# Side-chain substitutions in a nanobody against a CRISPR-associated RAMP protein

A binder at this site has to cover exposed hydrophobic side chains while accommodating the charged groups and open backbone around them. The surface, formed from helix, strand and loop, belongs to a CRISPR-associated RAMP protein of the SSO1426 family from Clostridia.

Target sequence, possibly a single domain of the protein: MFDKFENRYIVKGTIVALKPIHIGKGQESMDPTEVDSPVIKDENGRPLIPGSSLKGVLRSFVERVLSSGAFEGYRSCLIVNDEPCVNGDYVKKLKDKYDKDYKKIAEEIYERSCNVCRLFGSNNLAAKLTIKDLNSIDEKTFFDMRDGVGIDRDTGTAKDGKKYNYEITPSGTKFELYMTGDNLDDDDLELLKLCLNVLKNGQISVGGMTSRGLGTIKLIDEKIYKVDKSNLKEYVSNGLSEEMRWNDV

Starting nanobody (VHH): EVQLVESGGGLVQPGRSLTLSCAASGFTVSEYVMTWYRQAPGKQRELVAFIYGDVTYYADSVKGRFTISRDNAKNSIYLQMNSLRPEDTALYYCAARDLNLEDENPEDNYWGQGTQVTVSS

Co-folded model of the target and the binder:
């Protein structure tokens, strides 16, 4: 929770599926008329990309780039190696030292946090970047169904001799992107640009079965707005306008 | 359910002071743009002041005389109105806008019912 406002960046655009997408509901359907592994949908039966799914793949991408050393002066922790920049013992030490001075504790956590955690958040630090669930803008989606076979990994043979099917969202499906970044500094903006470029180049995949070539997406028609103290009154009064466009990406 | 309840309006003589209050429920005031508007009879509604984070804004007509503030513990905002003038006579509204919503349109404010301020000799 930040009680300070310096800026807000707003990214709008269209995400296009370059490849079919499978983002499952997390459990097999018990409805005998439904496919075995359906895709996640909104209340209107339209496919969606959870904002958390897109944020997760973007975070992983940035972590890989920063770990490669391509960006001098930027830090990344490797959460997959259980090596977070801020752990529970450090947080406990801060709470013991500063007691109920929560502002000071938050400042210390931020200062210790790597550039990835500062932008994307962590267990101990609120994210600056928020990505809404991406709803389909298509009026109707014709989901496809693909067959799979359960394989017994010990024997290499078909499990139970039954085929499994799974639903896919077809390539060409379009989704609305809405992303905000609050109080971004110059380092945050460099990472945001990196994320937008990889999306515009069609180099990010979401969902399952990416090893089978599923899930690749592309950002098109993006518009980026910056709200700061100089235009906040106009934004509060009249909403976004073309004068708020941010053209440095 | 979002609710905004204004209070503290009344009849006062020119040069006197009033404090308006807006108690909020259903959301956290520190996460919203909290705004005071006013509307005099026959005139358009005008923005008086807003607070968002640590940023405050005042219309030129009230700058230096009015002060907006926020109390997070009471989930409330206030408008301290000093050196009141007959031109400040209006129905004063509290409004809230969540900038994290999908629609950035300011027309989607949550509104209170308003509290009347009358400045008259």
């Amino acid at each position: 929770m930040f009680d300070k406002f310096e800026n807000r960046y707003i990214v709008k655009g269209t995400i296009v599926a370059l490849k079919p997408i499978h983002i499952g509901k997390g459990q097999e359907s018990m409805d005998p008329t439904e496919v075995d592994s359906p895709v996640i949908k909104d209340e209107n039966g339209r496919p969606l990309i959870p904002g958390s799914s897109l944020k997760g793949v973007l975070r992983s991408f940035v972590e890989r780039v920063l770990s490669s050393g391509a960006f001098e002066g930027y830090r990344s922790c490797l959460i997959v190696n259980d090596e977070p920049c801020v752990n529970g013992d450090y947080v406990k030490k801060l709470k013991d030292k500063y007691d109920k001075d929560y502002k000071k504790i938050a400042e210390e956590i931020y200062e210790r946090s790597c550039n990835v955690c500062r932008l994307f958040g962590s267990n101990n630090l609120a994210a600056k970047l928020t990505i809404k669930d991406l709803n389909s803008i298509d009026e109707k989606t014709f989901f496809d169904m693909r067959d799979g076979v359960g394989i017994d990994r010990d024997t290499g043979t078909a499990k139970d001799g039954k085929k499994y099917n799974y639903e896919i969202t077809p390539s060409g499906t379009k989704f609305e992107l809405y992303m905000t970044g609050d109080n971004l500094d110059d380092d945050d903006l460099e990472l945001l640009k990196l994320c937008l470029n990889v999306l515009k180049n069609g180099q990010i995949s979401v969902g399952g079965m990416t090893s089978r070539g599923l899930g690749t997406i592309k950002l098109i028609d993006e518009k980026i707005y910056k709200v700061d103290k100089s235009n906040l009154k106009e934004y509060v009064s009249n909403g976004l306008s073309e004068e708020m466009r941010w053209n440095d990406v | 359910e979002v609710q905004l309840v204004e209070s503290g309006g009344g009849l006062v003589q020119p040069g006197r002071s009033l404090t308006l209050s807006c108690a909020a429920s259903g959301f956290t005031v520190s996460e919203y743009v909290m705004t005071w508007y006013r509307q005099a009879p026959g005139k358009q509604r005008e923005l008086v002041a807003f607070i968002y984070g640590d940023v405050t804004y005042y219309a030129d007509s009230v700058k230096g005389r009015f002060t907006i503030s926020r109390d997070n513990a009471k989930n409330s905002i206030y408008l301290q109105m000093n050196s009141l003038r007959p031109e400040d006579t209006a129905l004063y509204y509290c409004a809230a806008r969540d900038l994290n919503l999908e629609d950035e349109n300011p027309e989607d404010n949550y509104w209170g019912q308003g509290t009347q301020v009358t400045v008259s000799s």

Nothing was measured in an assay; all structures and effects on binding were model predictions. Residues are numbered sequentially along each chain, not by an antibody scheme. Each candidate was built on and compared with the running best, initially the starting nanobody.

Candidate 1. Phe50Asn/Leu99Gln put amides in place of two hydrophobic binder residues. Phe50, in CDR2, had rested against the target's helical Leu232, Lys233 and Val236, while Leu99, in CDR3, had touched target Tyr235 and hydrogen-bonded through its backbone to Arg8. The variant was predicted to bind far less strongly than the running best. It could not be placed reliably on the target. Lost hydrophobic packing was a likely cause, although the two effects could not be separated.

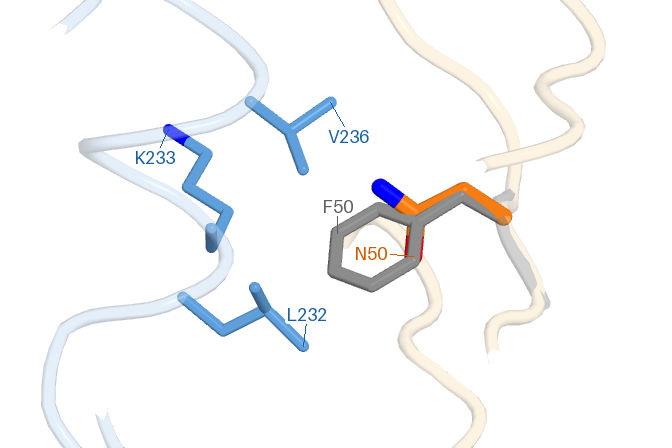
Phe50Asn overlaid on the earlier pose, with the old side chain gray, the new one orange, and target Leu232, Lys233 and Val236 blue. Only one of the repeated predictions is pictured each time, with dashes for its possible hydrogen bonds; the text counts only contacts that most of the models share.

Candidate 2. Gly53Arg added a long, positive side chain in CDR2, where glycine had only grazed the target's Asp3, Lys4 and Phe5. The substitution rendered the modelled binder more potent and was carried forward. Arg53 lay against all three residues, hydrogen-bonded to the Lys4 backbone and formed a salt bridge with target Asp182. These gains apparently outweighed the nearby positive charge of target Arg8 and a lost contact between binder Glu104 and target Leu240.

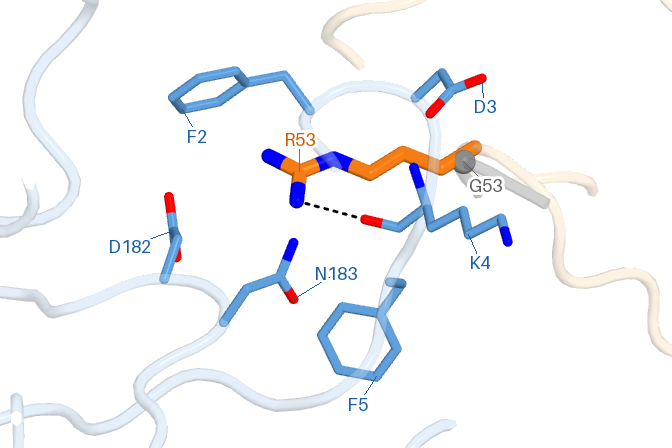
Gly53Arg with target Asp3, Lys4, Phe5 and Asp182.

Candidate 3. Asp54Tyr/Glu104Leu removed two acids from the binder. Asp54 had leaned on target Lys4 and hydrogen-bonded to the backbone of Phe5, whereas Glu104, in CDR3, only skimmed target Gly239 at this stage. The pair was expected to leave the nanobody binding far less tightly. No dependable pose emerged. Tyrosine may have been unable to reproduce the short aspartate's hydrogen bond, but Leu104 could also have contributed.

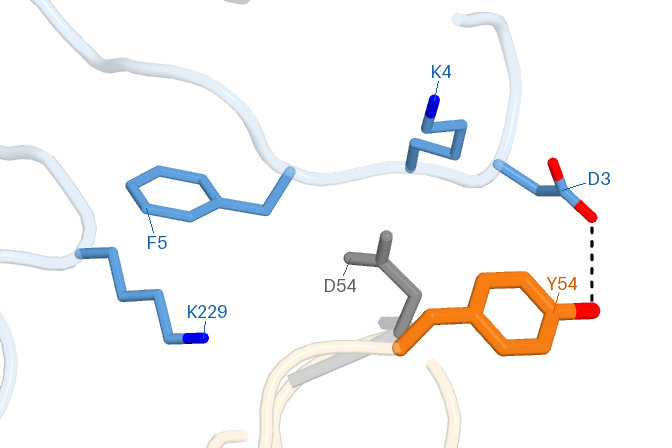
Asp54Tyr with target Asp3, Lys4, Phe5 and Lys229.

Candidate 4. Tyr52Phe/Asp54Met took the hydroxyl from a CDR2 ring that lay against target Phe5, and replaced the aspartate bonded to that residue's backbone. What the pair did, in the prediction, was greatly reduce binding. Its position on the target was uncertain. Both candidates lacking Asp54 had now fared badly, suggesting a role for its hydrogen bond without isolating it.

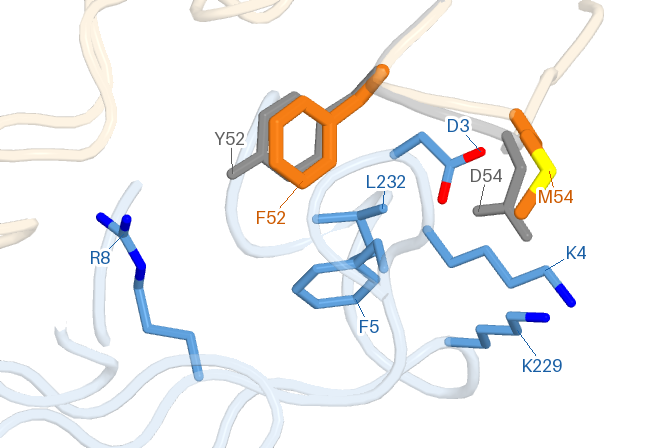
Tyr52Phe/Asp54Met overlaid on the earlier pose, near target Lys4, Phe5, Arg8 and Leu232.

Candidate 5. Phe50Glu/Asp103Glu exchanged the ring covering target Leu232, Lys233 and Val236 for an acid, and lengthened a CDR3 residue that had scarcely reached target Tyr178. Here the substitutions sharply lowered predicted binding. The model found no convincing pose. Burying a carboxylate against leucine and valine is costly, which made position 50 the likelier cause.

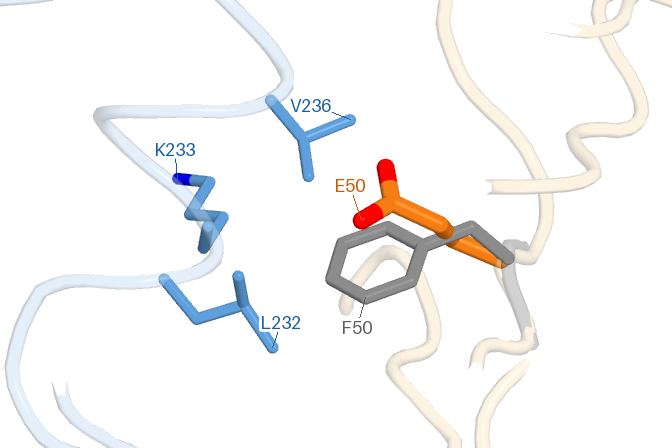
Phe50Glu overlaid on the earlier pose, with target Leu232, Lys233 and Val236.

Candidate 6. Thr35Asn swapped one small polar residue for another in CDR1, at the fringe of target Val236. The variant was computed to bind about as strongly as the running best and was not kept. Asparagine made the same marginal contact, so there was probably little to gain or lose.

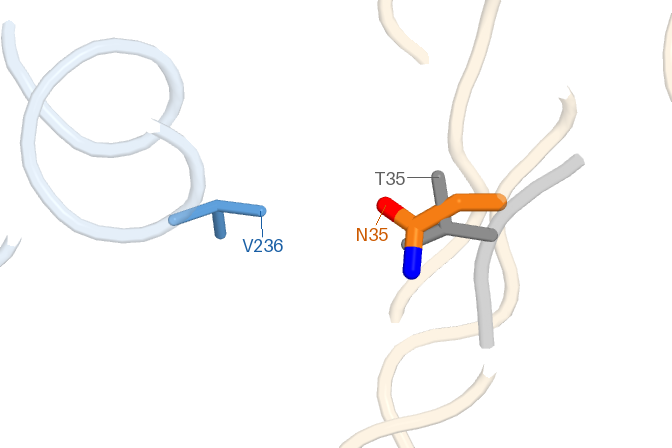
Thr35Asn with target Val236.

Candidate 7. Val55Ile added a carbon to a CDR2 side chain nestled among target Phe5, Lys229 and Leu232. It rendered the binder neither clearly more nor less potent in the prediction, and valine stayed. Isoleucine touched the same residues, suggesting room for the extra carbon but no reward for it.

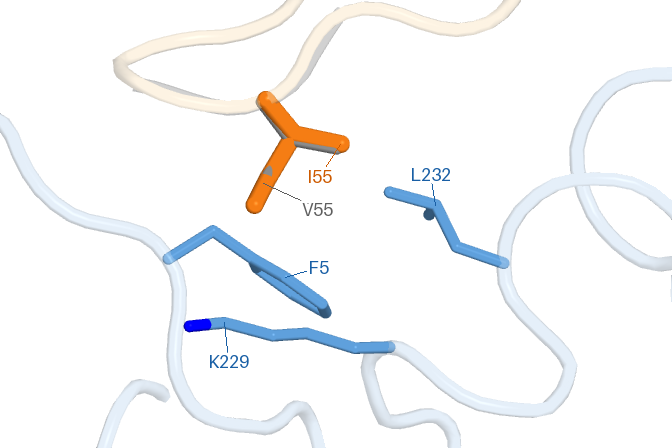
Val55Ile with target Phe5, Lys229 and Leu232.

Candidate 8. Arg97Thr shortened a CDR3 residue that had hydrogen-bonded to the target backbone at Tyr235 and Val236. By the model's estimate, this left the nanobody binding far less tightly. Threonine made no lasting contact with the target, and the binder adopted a different pose. Arginine's long reach to the backbone carbonyls probably helped hold the binder's orientation.

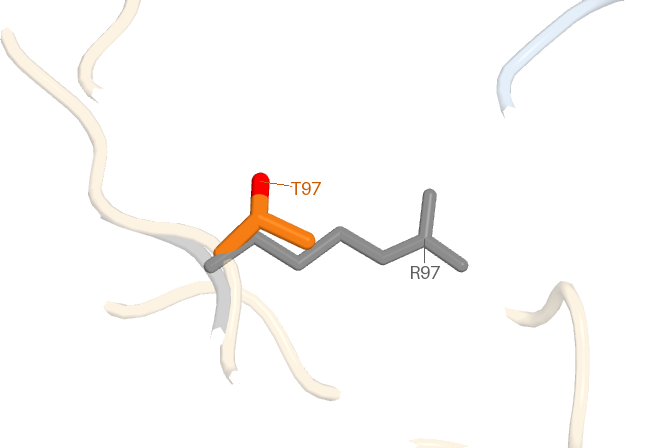
Arg97Thr, with the earlier binder overlaid on this candidate's pose.

Candidate 9. Tyr52Ile/Asn100Ile changed the ring beside target Phe5 and a CDR3 asparagine that had hydrogen-bonded to target Arg8 and, through its backbone, to Lys132. The computed effect was to reduce binding. Ile52 still met Phe5, but Ile100 only brushed target Arg8, Thr130 and Tyr178. The missing hydrogen bonds offered a plausible explanation, though losing the ring may also have mattered.

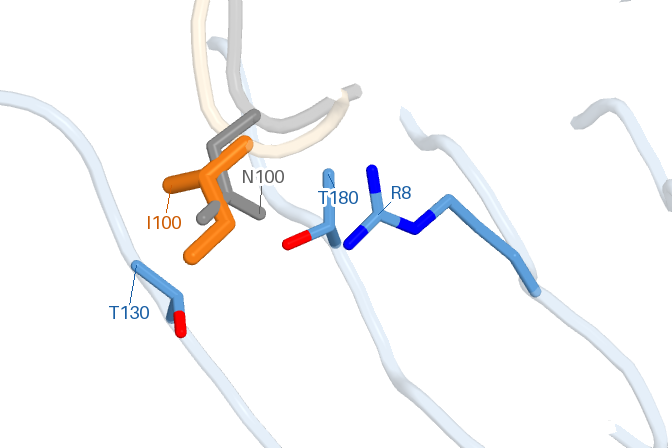
Asn100Ile with target Arg8, Thr130 and Thr180.

Candidate 10. Phe50Lys/Tyr52Val removed two CDR2 rings, one from the target helix around Leu232 and Val236 and the other from target Phe5. Here predicted binding fell steeply. There was no trustworthy pose to inspect. Amide, acid and base had all fared badly at position 50, consistent with a need for hydrophobic bulk, although each came with a second substitution.

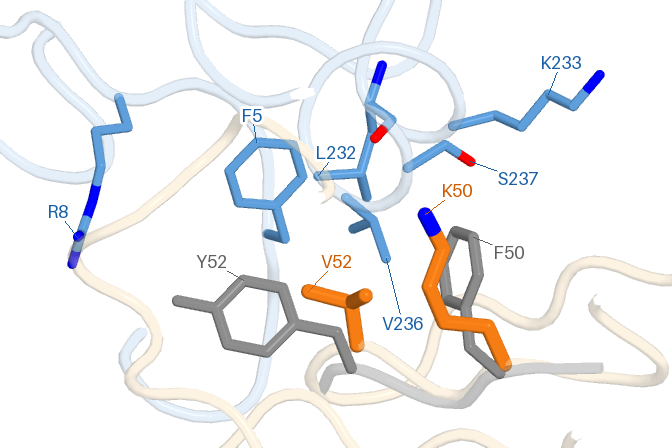
Phe50Lys/Tyr52Val overlaid on the earlier pose, near target Phe5, Leu232, Lys233 and Val236.

Candidate 11. Asp103Ala/Asn105Gly trimmed two CDR3 residues, the first in glancing contact with target Tyr178 and the second without a regular target partner. The variant was predicted to bind more strongly than the running best, and both substitutions joined Arg53. Neither new residue held a steady contact. Elsewhere, binder Tyr52 gained a hydrogen bond to target Arg8 and contact with Leu232, and binder Glu102 formed a salt bridge with target Lys12. The benefit therefore seemed indirect, perhaps from the loop settling differently, and could not be assigned to either substitution.

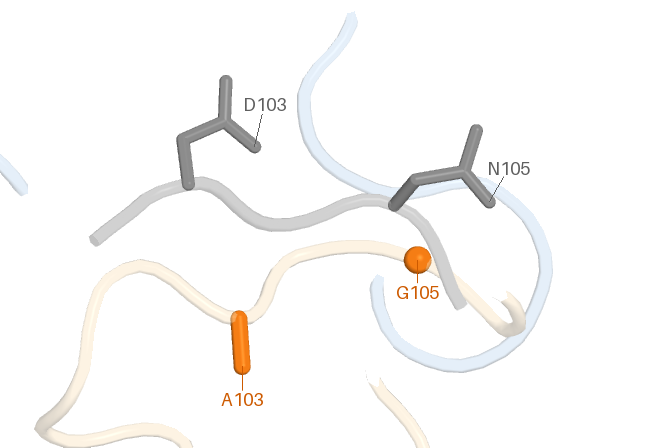
Asp103Ala/Asn105Gly, with the earlier binder overlaid on this candidate's pose.

Candidate 12. Val55Met/Leu99Glu lengthened the residue against target Phe5 and Leu232 and put an acid where leucine had met target Tyr235. The pair rendered the modelled binder less potent. Met55 kept its neighbours and added target Lys229. Glu99 formed a salt bridge with target Arg8, but left Tyr235 and approached the negative Asp182. Binder Tyr52 and Asn100 lost their hydrogen bonds to Arg8, and Glu102 its bridge to target Lys12. The new ion pair may have cost more than it supplied, though methionine's share was unknown.

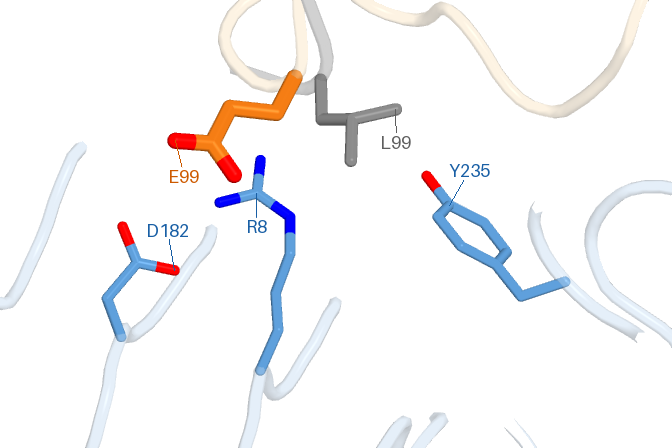
Leu99Glu with target Arg8, Asp182 and Tyr235.

Candidate 13. Glu104Val replaced a glutamate that by now had a salt bridge to target Lys12, a hydrogen bond to Tyr178, a backbone pairing with Gly239 and contact with Leu240. It was expected to leave the nanobody binding about as tightly, and was not retained. Valine only grazed target Tyr235 and Gly239. Glutamate's polar contacts may have done little more than repay the cost of shedding water.

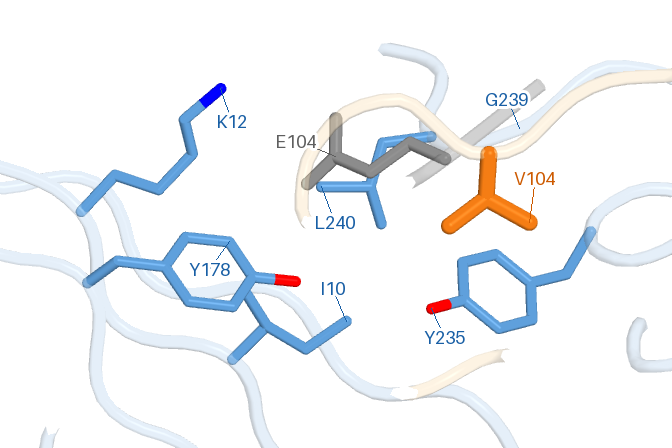
Glu104Val with target Lys12, Tyr178, Tyr235, Gly239 and Leu240.

Candidate 14. Tyr52Trp enlarged the ring that touched target Phe5 and Leu232 and hydrogen-bonded to Arg8. What it did, basically, was leave predicted binding as it was, so tyrosine stayed. Tryptophan lay against all three residues without the hydrogen bond, plausibly an even trade.

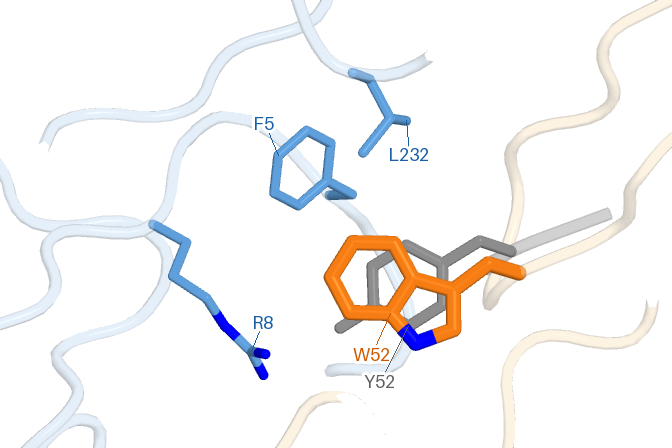
Tyr52Trp with target Phe5, Arg8 and Leu232.

Candidate 15. Glu104Pro put a cyclic residue in place of the glutamate engaging target Lys12, Tyr178, Gly239 and Leu240. Here the substitution raised predicted binding and was kept. Proline itself only skimmed target Tyr178, Tyr235 and Gly239. However, the backbones of binder Asn100 and Ala103 gained hydrogen bonds to target Lys132 and Tyr178, respectively, and binder Pro106 met target Asn238. The contacts that Tyr52 and Glu102 had gained in candidate 11 disappeared. Because valine had removed the same charge without benefit, proline's restraint of the loop was the likelier explanation.

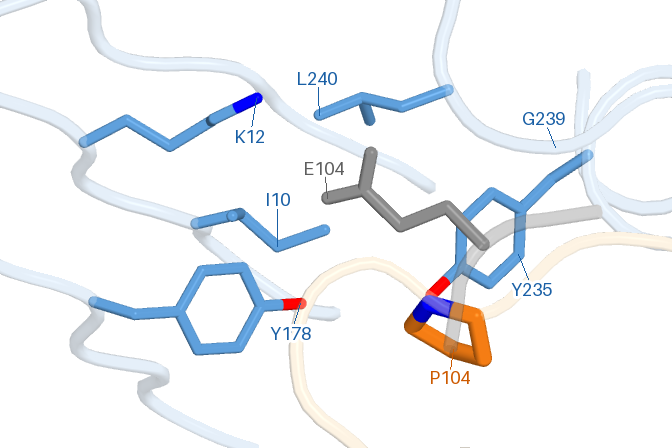
Glu104Pro with target Lys12, Tyr178, Tyr235, Gly239 and Leu240.

The overall best was candidate 15, carrying Gly53Arg/Asp103Ala/Glu104Pro/Asn105Gly. It was predicted to bind far better than the starting nanobody, with a confidently modelled interface.

Final sequence: EVQLVESGGGLVQPGRSLTLSCAASGFTVSEYVMTWYRQAPGKQRELVAFIYRDVTYYADSVKGRFTISRDNAKNSIYLQMNSLRPEDTALYYCAARDLNLEAPGPEDNYWGQGTQVTVSS

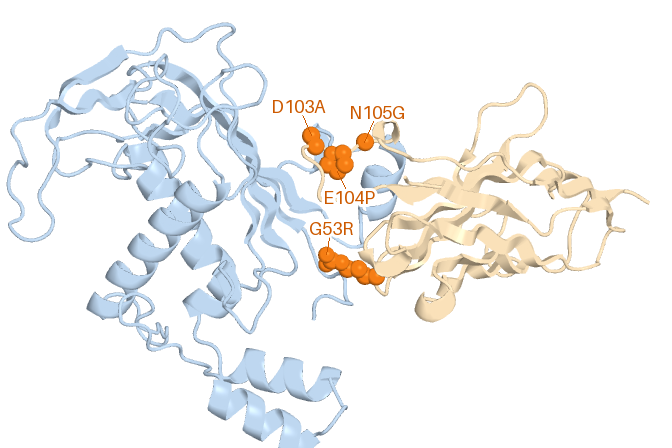
The final complex, with the target pale blue, the binder pale orange and the side chains that differ from the start as orange spheres.

For this target, the predictions favored hydrophobic cover over Leu232, Tyr235 and Val236, supplied by binder Val33, Phe50, Val55 and Leu99. Beside target Phe5, they accepted tyrosine or tryptophan at binder position 52 and valine or isoleucine at 55. Among polar residues, single substitutions supported Arg53, reaching target Asp182 and the Lys4 backbone, and Arg97, reaching the Val236 backbone. Support for Phe50, Asp54, Leu99 and Asn100 came only from paired changes. In CDR3, the predictions preferred proline at 104 between small residues, probably for loop shape. They argued against polar or charged replacements at 50 and 99, and against giving up the hydrogen-bonding side chains at 54, 97 and 100.